# Designing a minibinder against a DinB-like protein

This site on a DinB-like domain-containing protein from Bacteroidota poses a problem of mixed chemistry. Its helices and loops present aromatic and aliphatic side chains, which favor burial, alongside charged groups that need water or a polar partner. A 64-residue minibinder has to accommodate both. All structures and binding effects here are computed predictions and should not be taken as laboratory results.

Target sequence: MDRNILNAYDTATSTLIELLSSLTNEQLNIKPTKNSWTAGQVGDHLDKSYDVSKILLGEVEDTQRPPDQKLAEIRALFLNFDIKMDSPKAIVPTNDPIDKKRLLTSLEEKIQWVNTNSKNMDLSKTCLDFEIPEYGPFTRLEWIGFNTVHTQRHNHQLQQIIKNIKNDT

Starting binder: DEEVRELLELMRRVRASGMSPEEIERILQERFGDSDNPLVTIIFMLFLAKVFSSSSSSRFDFVI

Predicted complex (target, then binder):
Amino acid sequence: MDRNILNAYDTATSTLIELLSSLTNEQLNIKPTKNSWTAGQVGDHLDKSYDVSKILLGEVEDTQRPPDQKLAEIRALFLNFDIKMDSPKAIVPTNDPIDKKRLLTSLEEKIQWVNTNSKNMDLSKTCLDFEIPEYGPFTRLEWIGFNTVHTQRHNHQLQQIIKNIKNDT
Amino acid sequence: DEEVRELLELMRRVRASGMSPEEIERILQERFGDSDNPLVTIIFMLFLAKVFSSSSSSRFDFVI
């Protein structure tokens, strides 16, 4: 079992919670620029993607490759911060103000679920209920690893948002 | 569940069609861009990242 991926998950999710917790409810809802997401919208986007329980609890099979094999490509795609991070028009999070307490509670519950249940699963198994075209099926480990990389990218985005908010106050 | 299945089927069809990455993005956004389903969000992000990277383009300028 690759403990480096689980350690990275713990670090990335702890960093996310710390970054969001450092902002007031009002600060979560400040747009840094007109075409950018608020910190709350970034958090809400991650929260919607964080519930992997249905995928991890689904039908599985033995894996005939290194169980973390697909993560190198995902890291190359998502952790290249030279690529522009502007909010695309196609994905607009809710326009409603994000409530800090609800967001943190929802994220923490989903993070706790992964931390608890990953210890009781064979993470090397391939998940069969869900397959993304062009990638093929992921292992449980790769779904957790993807969630980690996605969080790392958005943590970088949040750090920039928070810097801008602090400079303007 | 049914929305995710429909999305995956459409993705397979548009990829097989030989469409440009930009046209694929437009079609998927038109049909599924307003979805609040978290699996749709994940699928969009992963699929489009792969589609644009395979075009040998540095136009990976959207992130969900």

Initially, the binder's third helix lies against the target's F78, I132, Y135 and F146, while its first helix follows the target loop from F130 to E134. Each variant carries substitutions in the binder and is compared with the incumbent, the best design so far.

## 1. L46→I

L46→I leaves predicted binding about the same, and the starting design remains the incumbent. At this third-helix position, isoleucine gives up the target's F78 and a backbone hydrogen bond to Y135, but reaches W143 and stays against I132, Y135, F138 and F146. This hydrophobic cluster seems to accept either isomer.

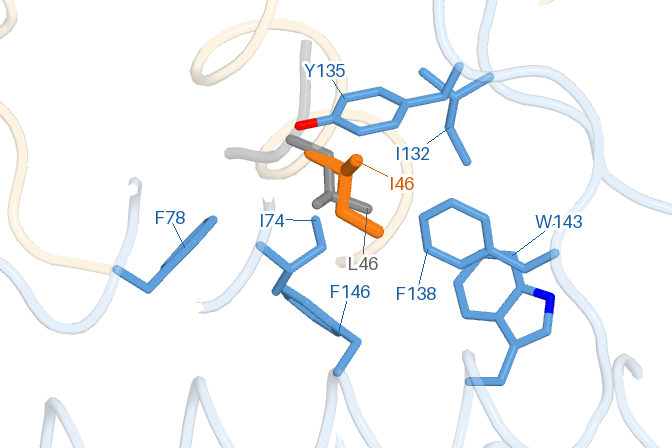
L46→I among the target's F78, I132, Y135, F138, W143 and F146, with the old side chain gray, the new one orange and target residues blue. Here and below, any dashes link polar atoms that lie close in one sampled model; the text counts only contacts that most of the models share.

## 2. R12→Q, A49→I, K50→Y and D61→E

Together, R12→Q, A49→I, K50→Y and D61→E are computed to be unfavorable and are dropped. The variant has no reliable placement on the target. In the incumbent, A49 rests against the target's F78 and K50 forms a salt bridge with E73, while R12 and D61 are peripheral. Crowding at position 49 or the lost charge at 50 could be responsible, but neither is isolated.

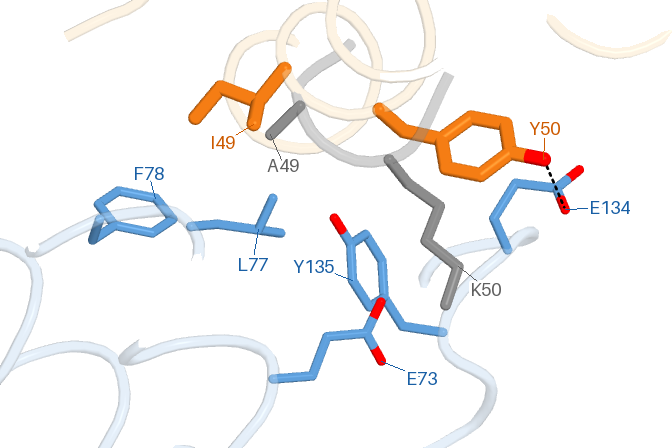
K50→Y and A49→I beside the target's E73, L77, F78, E134 and Y135.

## 3. D61→L

With D61→L, computed binding hardly moves, so the incumbent stays. The aspartate, in the binder's C-terminal tail, only grazes the target's K84 and D86, and leucine finds no lasting partner. A hydrophobic side chain presumably offers little when nothing buries it.

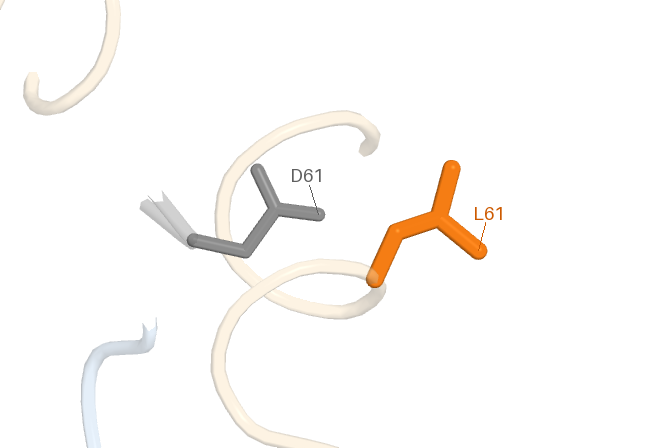
D61→L with the old binder laid onto the new pose and no target residue near enough to draw.

## 4. L8→N, M11→G, L46→I and D61→N

Combining L8→N, M11→G, L46→I and D61→N is predicted to boost binding, and this variant becomes the incumbent. In the first helix, N8 keeps leucine's contact with the target's P133 and adds a hydrogen bond to the backbone of E131. The binder's R12 now forms a salt bridge with E131, while G11 largely lets go of P133. I46 stays in the hydrophobic cluster and N61 remains marginal.

Since L46→I alone is neutral, the polar pairing with E131 is a plausible source of the gain, though no single substitution can be credited.

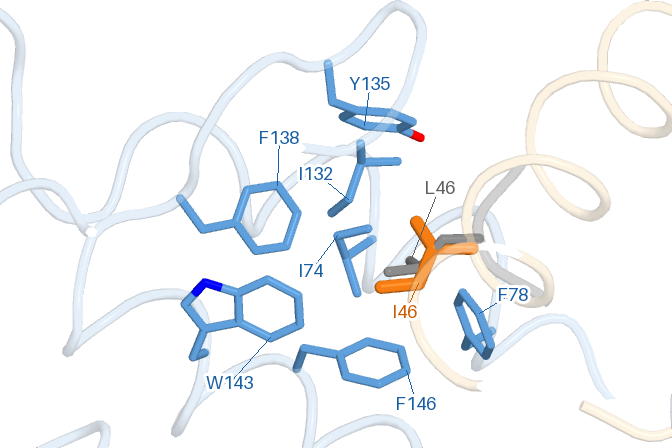
L46→I within the target's I74, F78, I132, Y135, F138, W143 and F146.

## 5. L7→K, R12→Y, I43→V and K50→N

Computed binding goes down sharply with L7→K, R12→Y, I43→V and K50→N, and the set is discarded. No dependable pose emerges. The substitutions remove the groups that form salt bridges with the target's E131 and E73, shorten the side chain covering F130 and I132, and put a charge near P133. Losing both charge pairs may matter, but the effects cannot be separated.

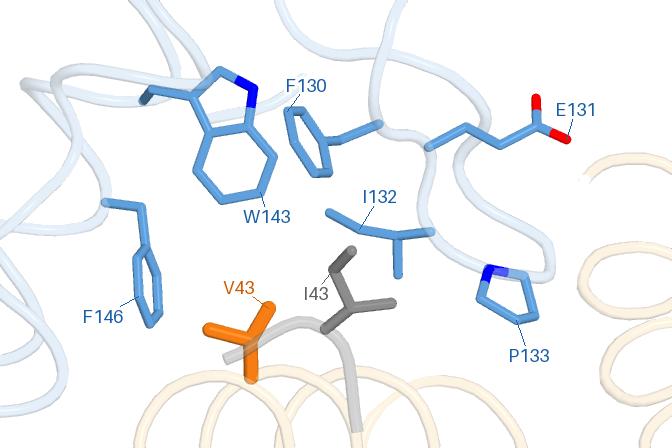
I43→V near the target's F130, E131, I132, P133, W143 and F146, with the variant laid onto the earlier design's pose.

## 6. A49→G

A49→G scores below the incumbent and is not kept. Alanine's methyl group touches the target's F78, whereas the glycine variant cannot be placed with confidence. Glycine removes that nonpolar contact and tends to destabilize helices, either of which could explain the decline.

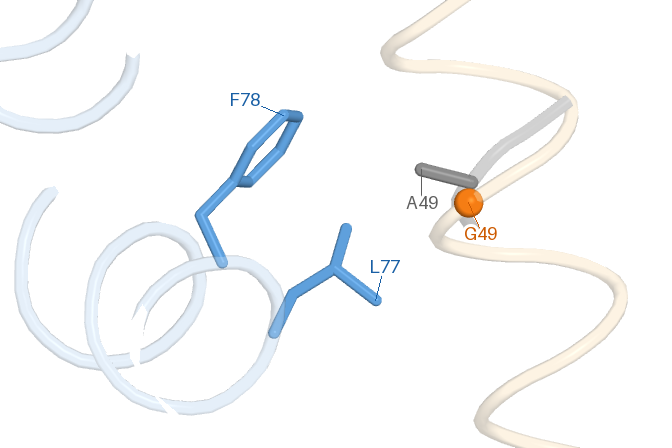
A49→G next to the target's L77 and F78.

## 7. L48→Q

Predicted binding is weaker with L48→Q, and leucine stays. L48 has no consistent target contact in the incumbent, yet the glutamine variant's pose is uncertain. The contacts do not explain this; leucine may help hold the third helix within the binder's own fold.

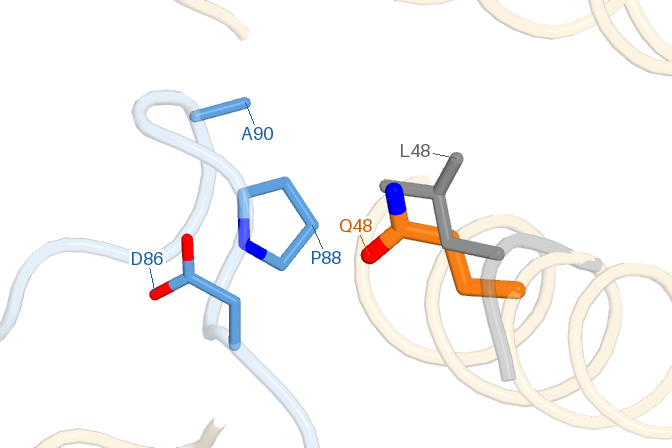
L48→Q near the target's D86, P88 and A90.

## 8. K50→R

K50→R is computed to be strongly unfavorable and is rejected. Lysine lies along the target's Y135 and forms a salt bridge with E73. Arginine preserves the charge, but yields no trustworthy pose. Its broad guanidinium group may fit poorly where the smaller amine sits, suggesting that shape matters along with charge. Both earlier variants that replace K50 also decline, though each has other substitutions.

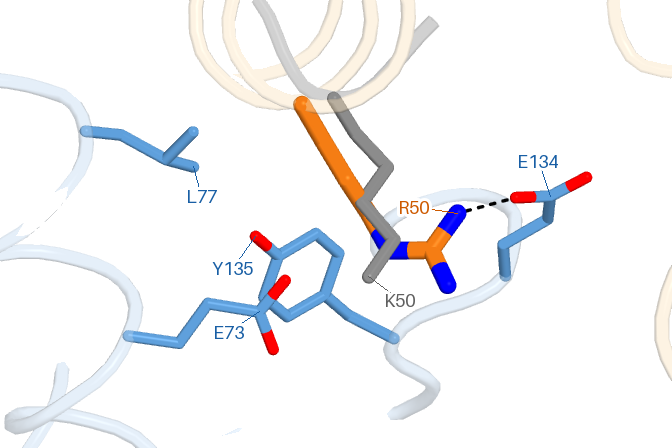
K50→R beside the target's E73, L77, E134 and Y135.

## 9. N61→A

N61→A scores level with the incumbent, which is retained. A faint contact with the target's K84 and D86 becomes an equally faint one with M85. As with leucine earlier, side-chain identity seems to matter little here.

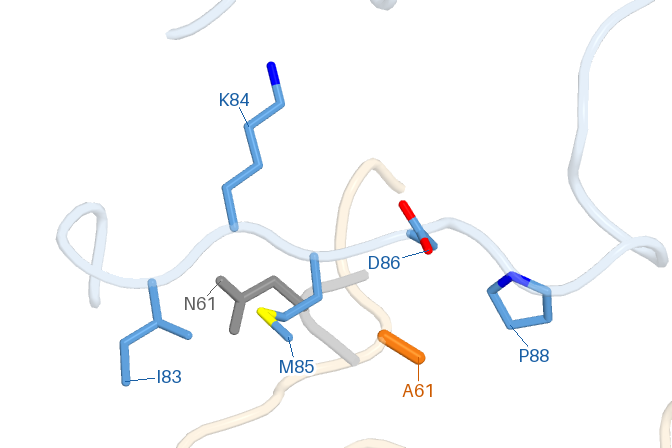
N61→A along the target's I83, K84, M85, D86 and P88.

## 10. N8→Y and I43→A

The pair N8→Y and I43→A makes no appreciable difference to predicted binding and is not adopted. Y8 spreads across the target's E131, I132 and P133, but the backbone hydrogen bond disappears, as does the binder's R12 salt bridge. A43 keeps the target's F130 and loses I132. The added aromatic contact may offset these losses.

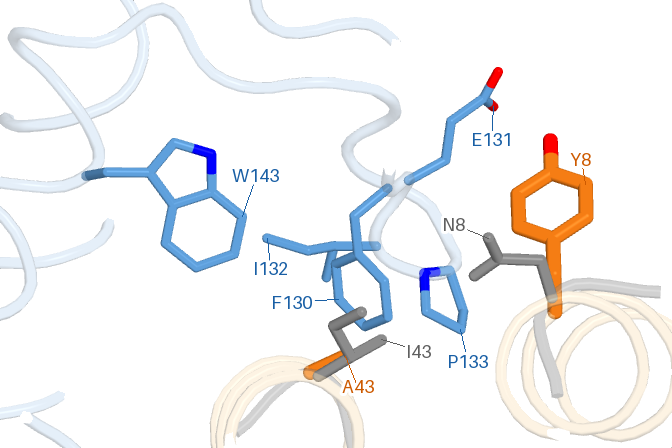
N8→Y and I43→A against the target's F130, E131, I132, P133 and W143.

## 11. R15→Y

Computed binding goes up with R15→Y, giving a new incumbent. This first-helix arginine forms a salt bridge with the target's E134; tyrosine keeps the contact without the charge pair. The contacts alone do not account for the gain. One possibility is that an exposed salt bridge is worth little, while a rigid ring covers the glutamate's aliphatic portion well.

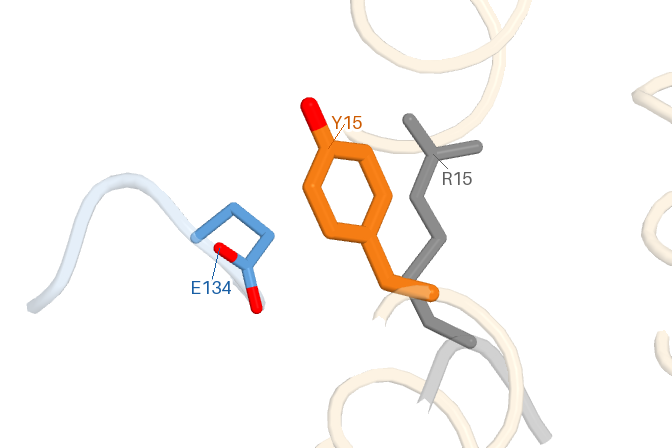
R15→Y beside the target's E134.

## 12. G33→E and F60→Y

G33→E with F60→Y is computed to be roughly neutral, so neither is carried forward. In the binder's loop, E33 loses glycine's backbone hydrogen bond with the target's A90. In the tail, Y60 leaves the target's M85 and only brushes I83 and K84, while the binder's F62 takes over M85. The tail appears able to rearrange and compensate.

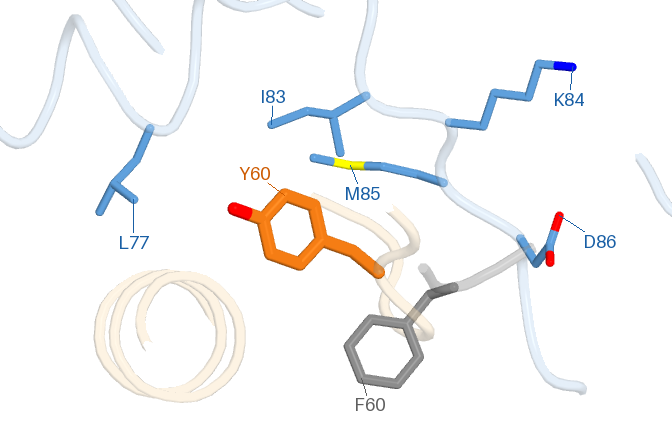
F60→Y near the target's L77, I83, K84, M85 and D86.

## 13. L39→I

Predicted binding is stronger with L39→I, which joins the incumbent. Near the start of the third helix, isoleucine keeps leucine's contacts with the target's I55 and F130 and adds K54. Branching closer to the backbone may suit this patch better. Elsewhere, the binder's Q29 gains a hydrogen bond to the target's A90 backbone and F62 reaches I83, while T41 loses I91, so a wider adjustment may contribute.

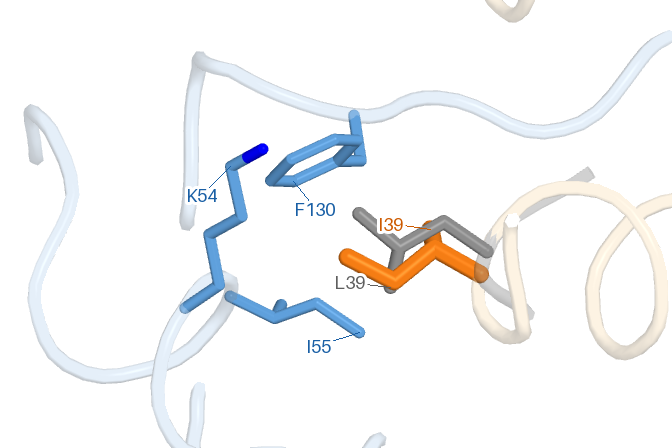
L39→I against the target's K54, I55 and F130.

## 14. V4→A and I42→T

V4→A together with I42→T scores above the incumbent and replaces it. Both side chains shrink: A4 still meets the target's F130, and T42 keeps F146 while releasing S49 and W143. The binder's N8 now hydrogen-bonds to the target's E131 side chain instead of its backbone and leaves P133, which R12 picks up. The binder's I43 also gains contact with F130. Reduced bulk may let the helices settle differently, but the two substitutions' shares are unknown.

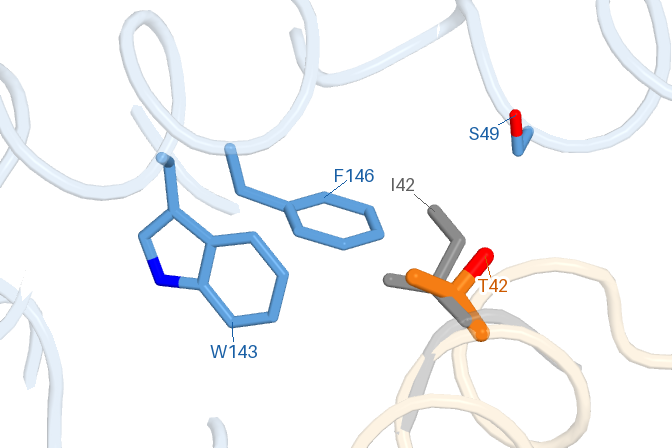
I42→T beside the target's S49, W143 and F146.

## 15. N8→W

N8→W is predicted to diminish binding, so asparagine is retained. Tryptophan still touches and hydrogen-bonds to the target's E131, but the binder's R12 loses P133, and its S53 gains L77. Tyrosine is tolerated here in an earlier background alongside I43→A, so aromatic character alone is an unlikely cause. The larger indole may disturb the neighboring fit.

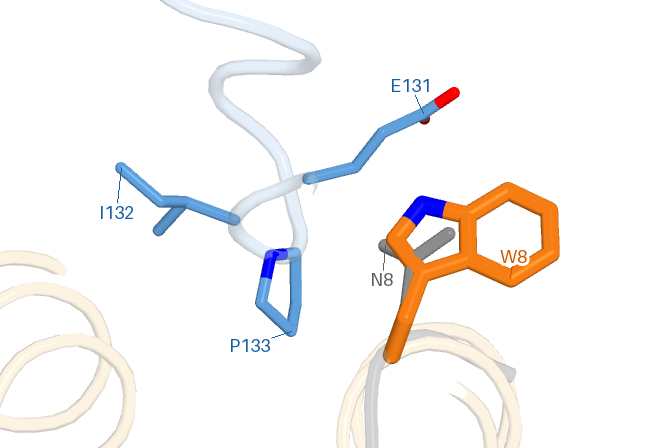
N8→W near the target's E131, I132 and P133.

## 16. Q29→L, T42→I, F60→L and V63→P

Q29→L, T42→I, F60→L and V63→P together leave computed binding essentially unchanged, and the incumbent stands. In the second helix, L29 trades a hydrogen bond to the target's K89 backbone for contact with P88. I42 regains S49 and W143, while L60 and P63 loosen the tail's hold on M85 and W37. The binder's N8 also loses its hydrogen bond to E131. Gains and losses may cancel, but threonine does not appear essential at position 42.

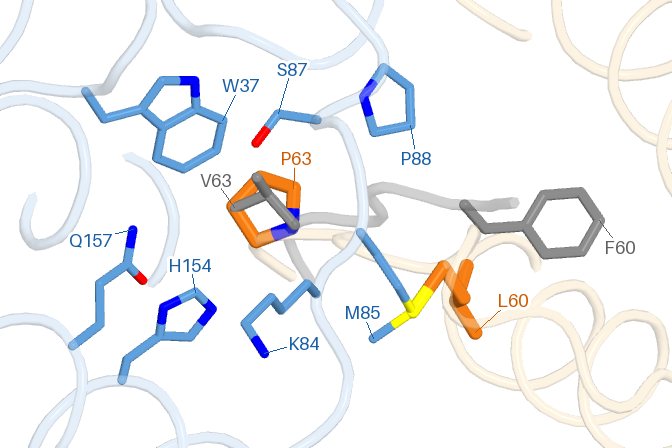
V63→P and F60→L near the target's W37, K84, M85, S87, P88, H154 and Q157.

## 17. V63→P

On its own, V63→P scores on a par with the incumbent and is not taken up. Valine rests against the target's W37, whereas proline only skims W37 and S87. This tail contact therefore seems to contribute little.

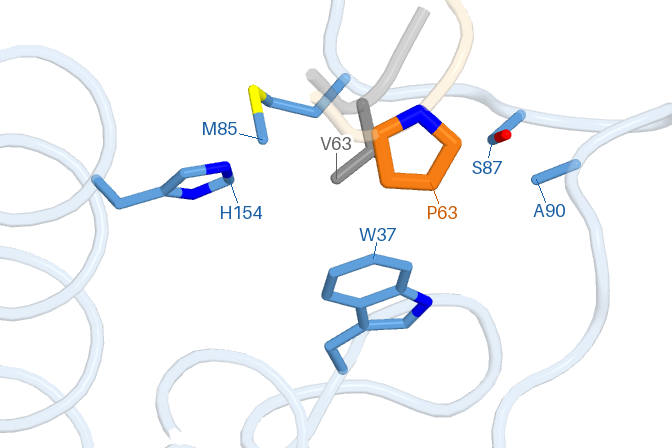
V63→P near the target's W37, M85, S87, A90 and H154.

## The resulting design

Variant 14 is the best overall, carrying V4→A, L8→N, M11→G, R15→Y, L39→I, I42→T, L46→I and D61→N. Its predicted binding is far stronger than the starting design's, and its interface is modelled with confidence.

Final binder: DEEARELNELGRRVYASGMSPEEIERILQERFGDSDNPIVTTIFMIFLAKVFSSSSSSRFNFVI

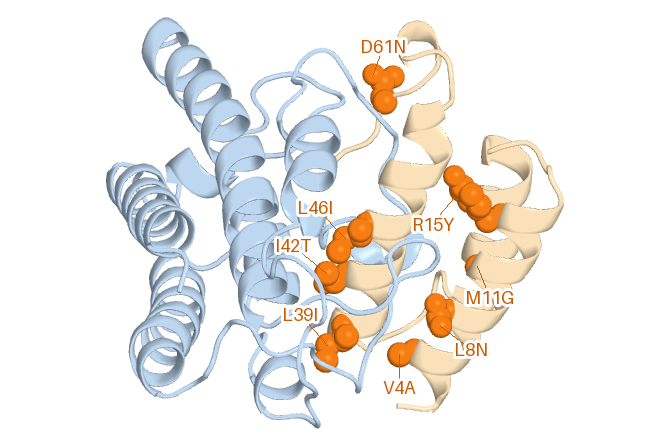
The final complex, with the target pale blue, the binder pale orange and side chains that differ from the start shown as orange spheres.

## What this target wants

The predictions favor a largely hydrophobic third helix at the center of the interface. Binder positions 39, 43, 45 and 46 cover the target's I55, F130, I132, Y135 and F146. Isoleucine is preferred to leucine at 39, either serves at 46, and 42 accepts threonine or isoleucine. The clearest preferences are lysine at 50, paired with the target's E73, alanine at 49 against F78, and leucine at 48, which meets P88 in the final model.

Along the first helix, they favor tyrosine over arginine at 15, beside the target's E134. Alanine at 4 against F130, and N8 and R12 paired with E131, belong to the best design, though their individual value is less certain. The tail tolerates changes at 60, 61 and 63. Its terminal I64, never varied, makes backbone hydrogen bonds to the target's H45, H150 and H154 in the final model.

The predictions argue against glycine at 49, glutamine at 48, tryptophan at 8 and, most strongly, arginine at 50.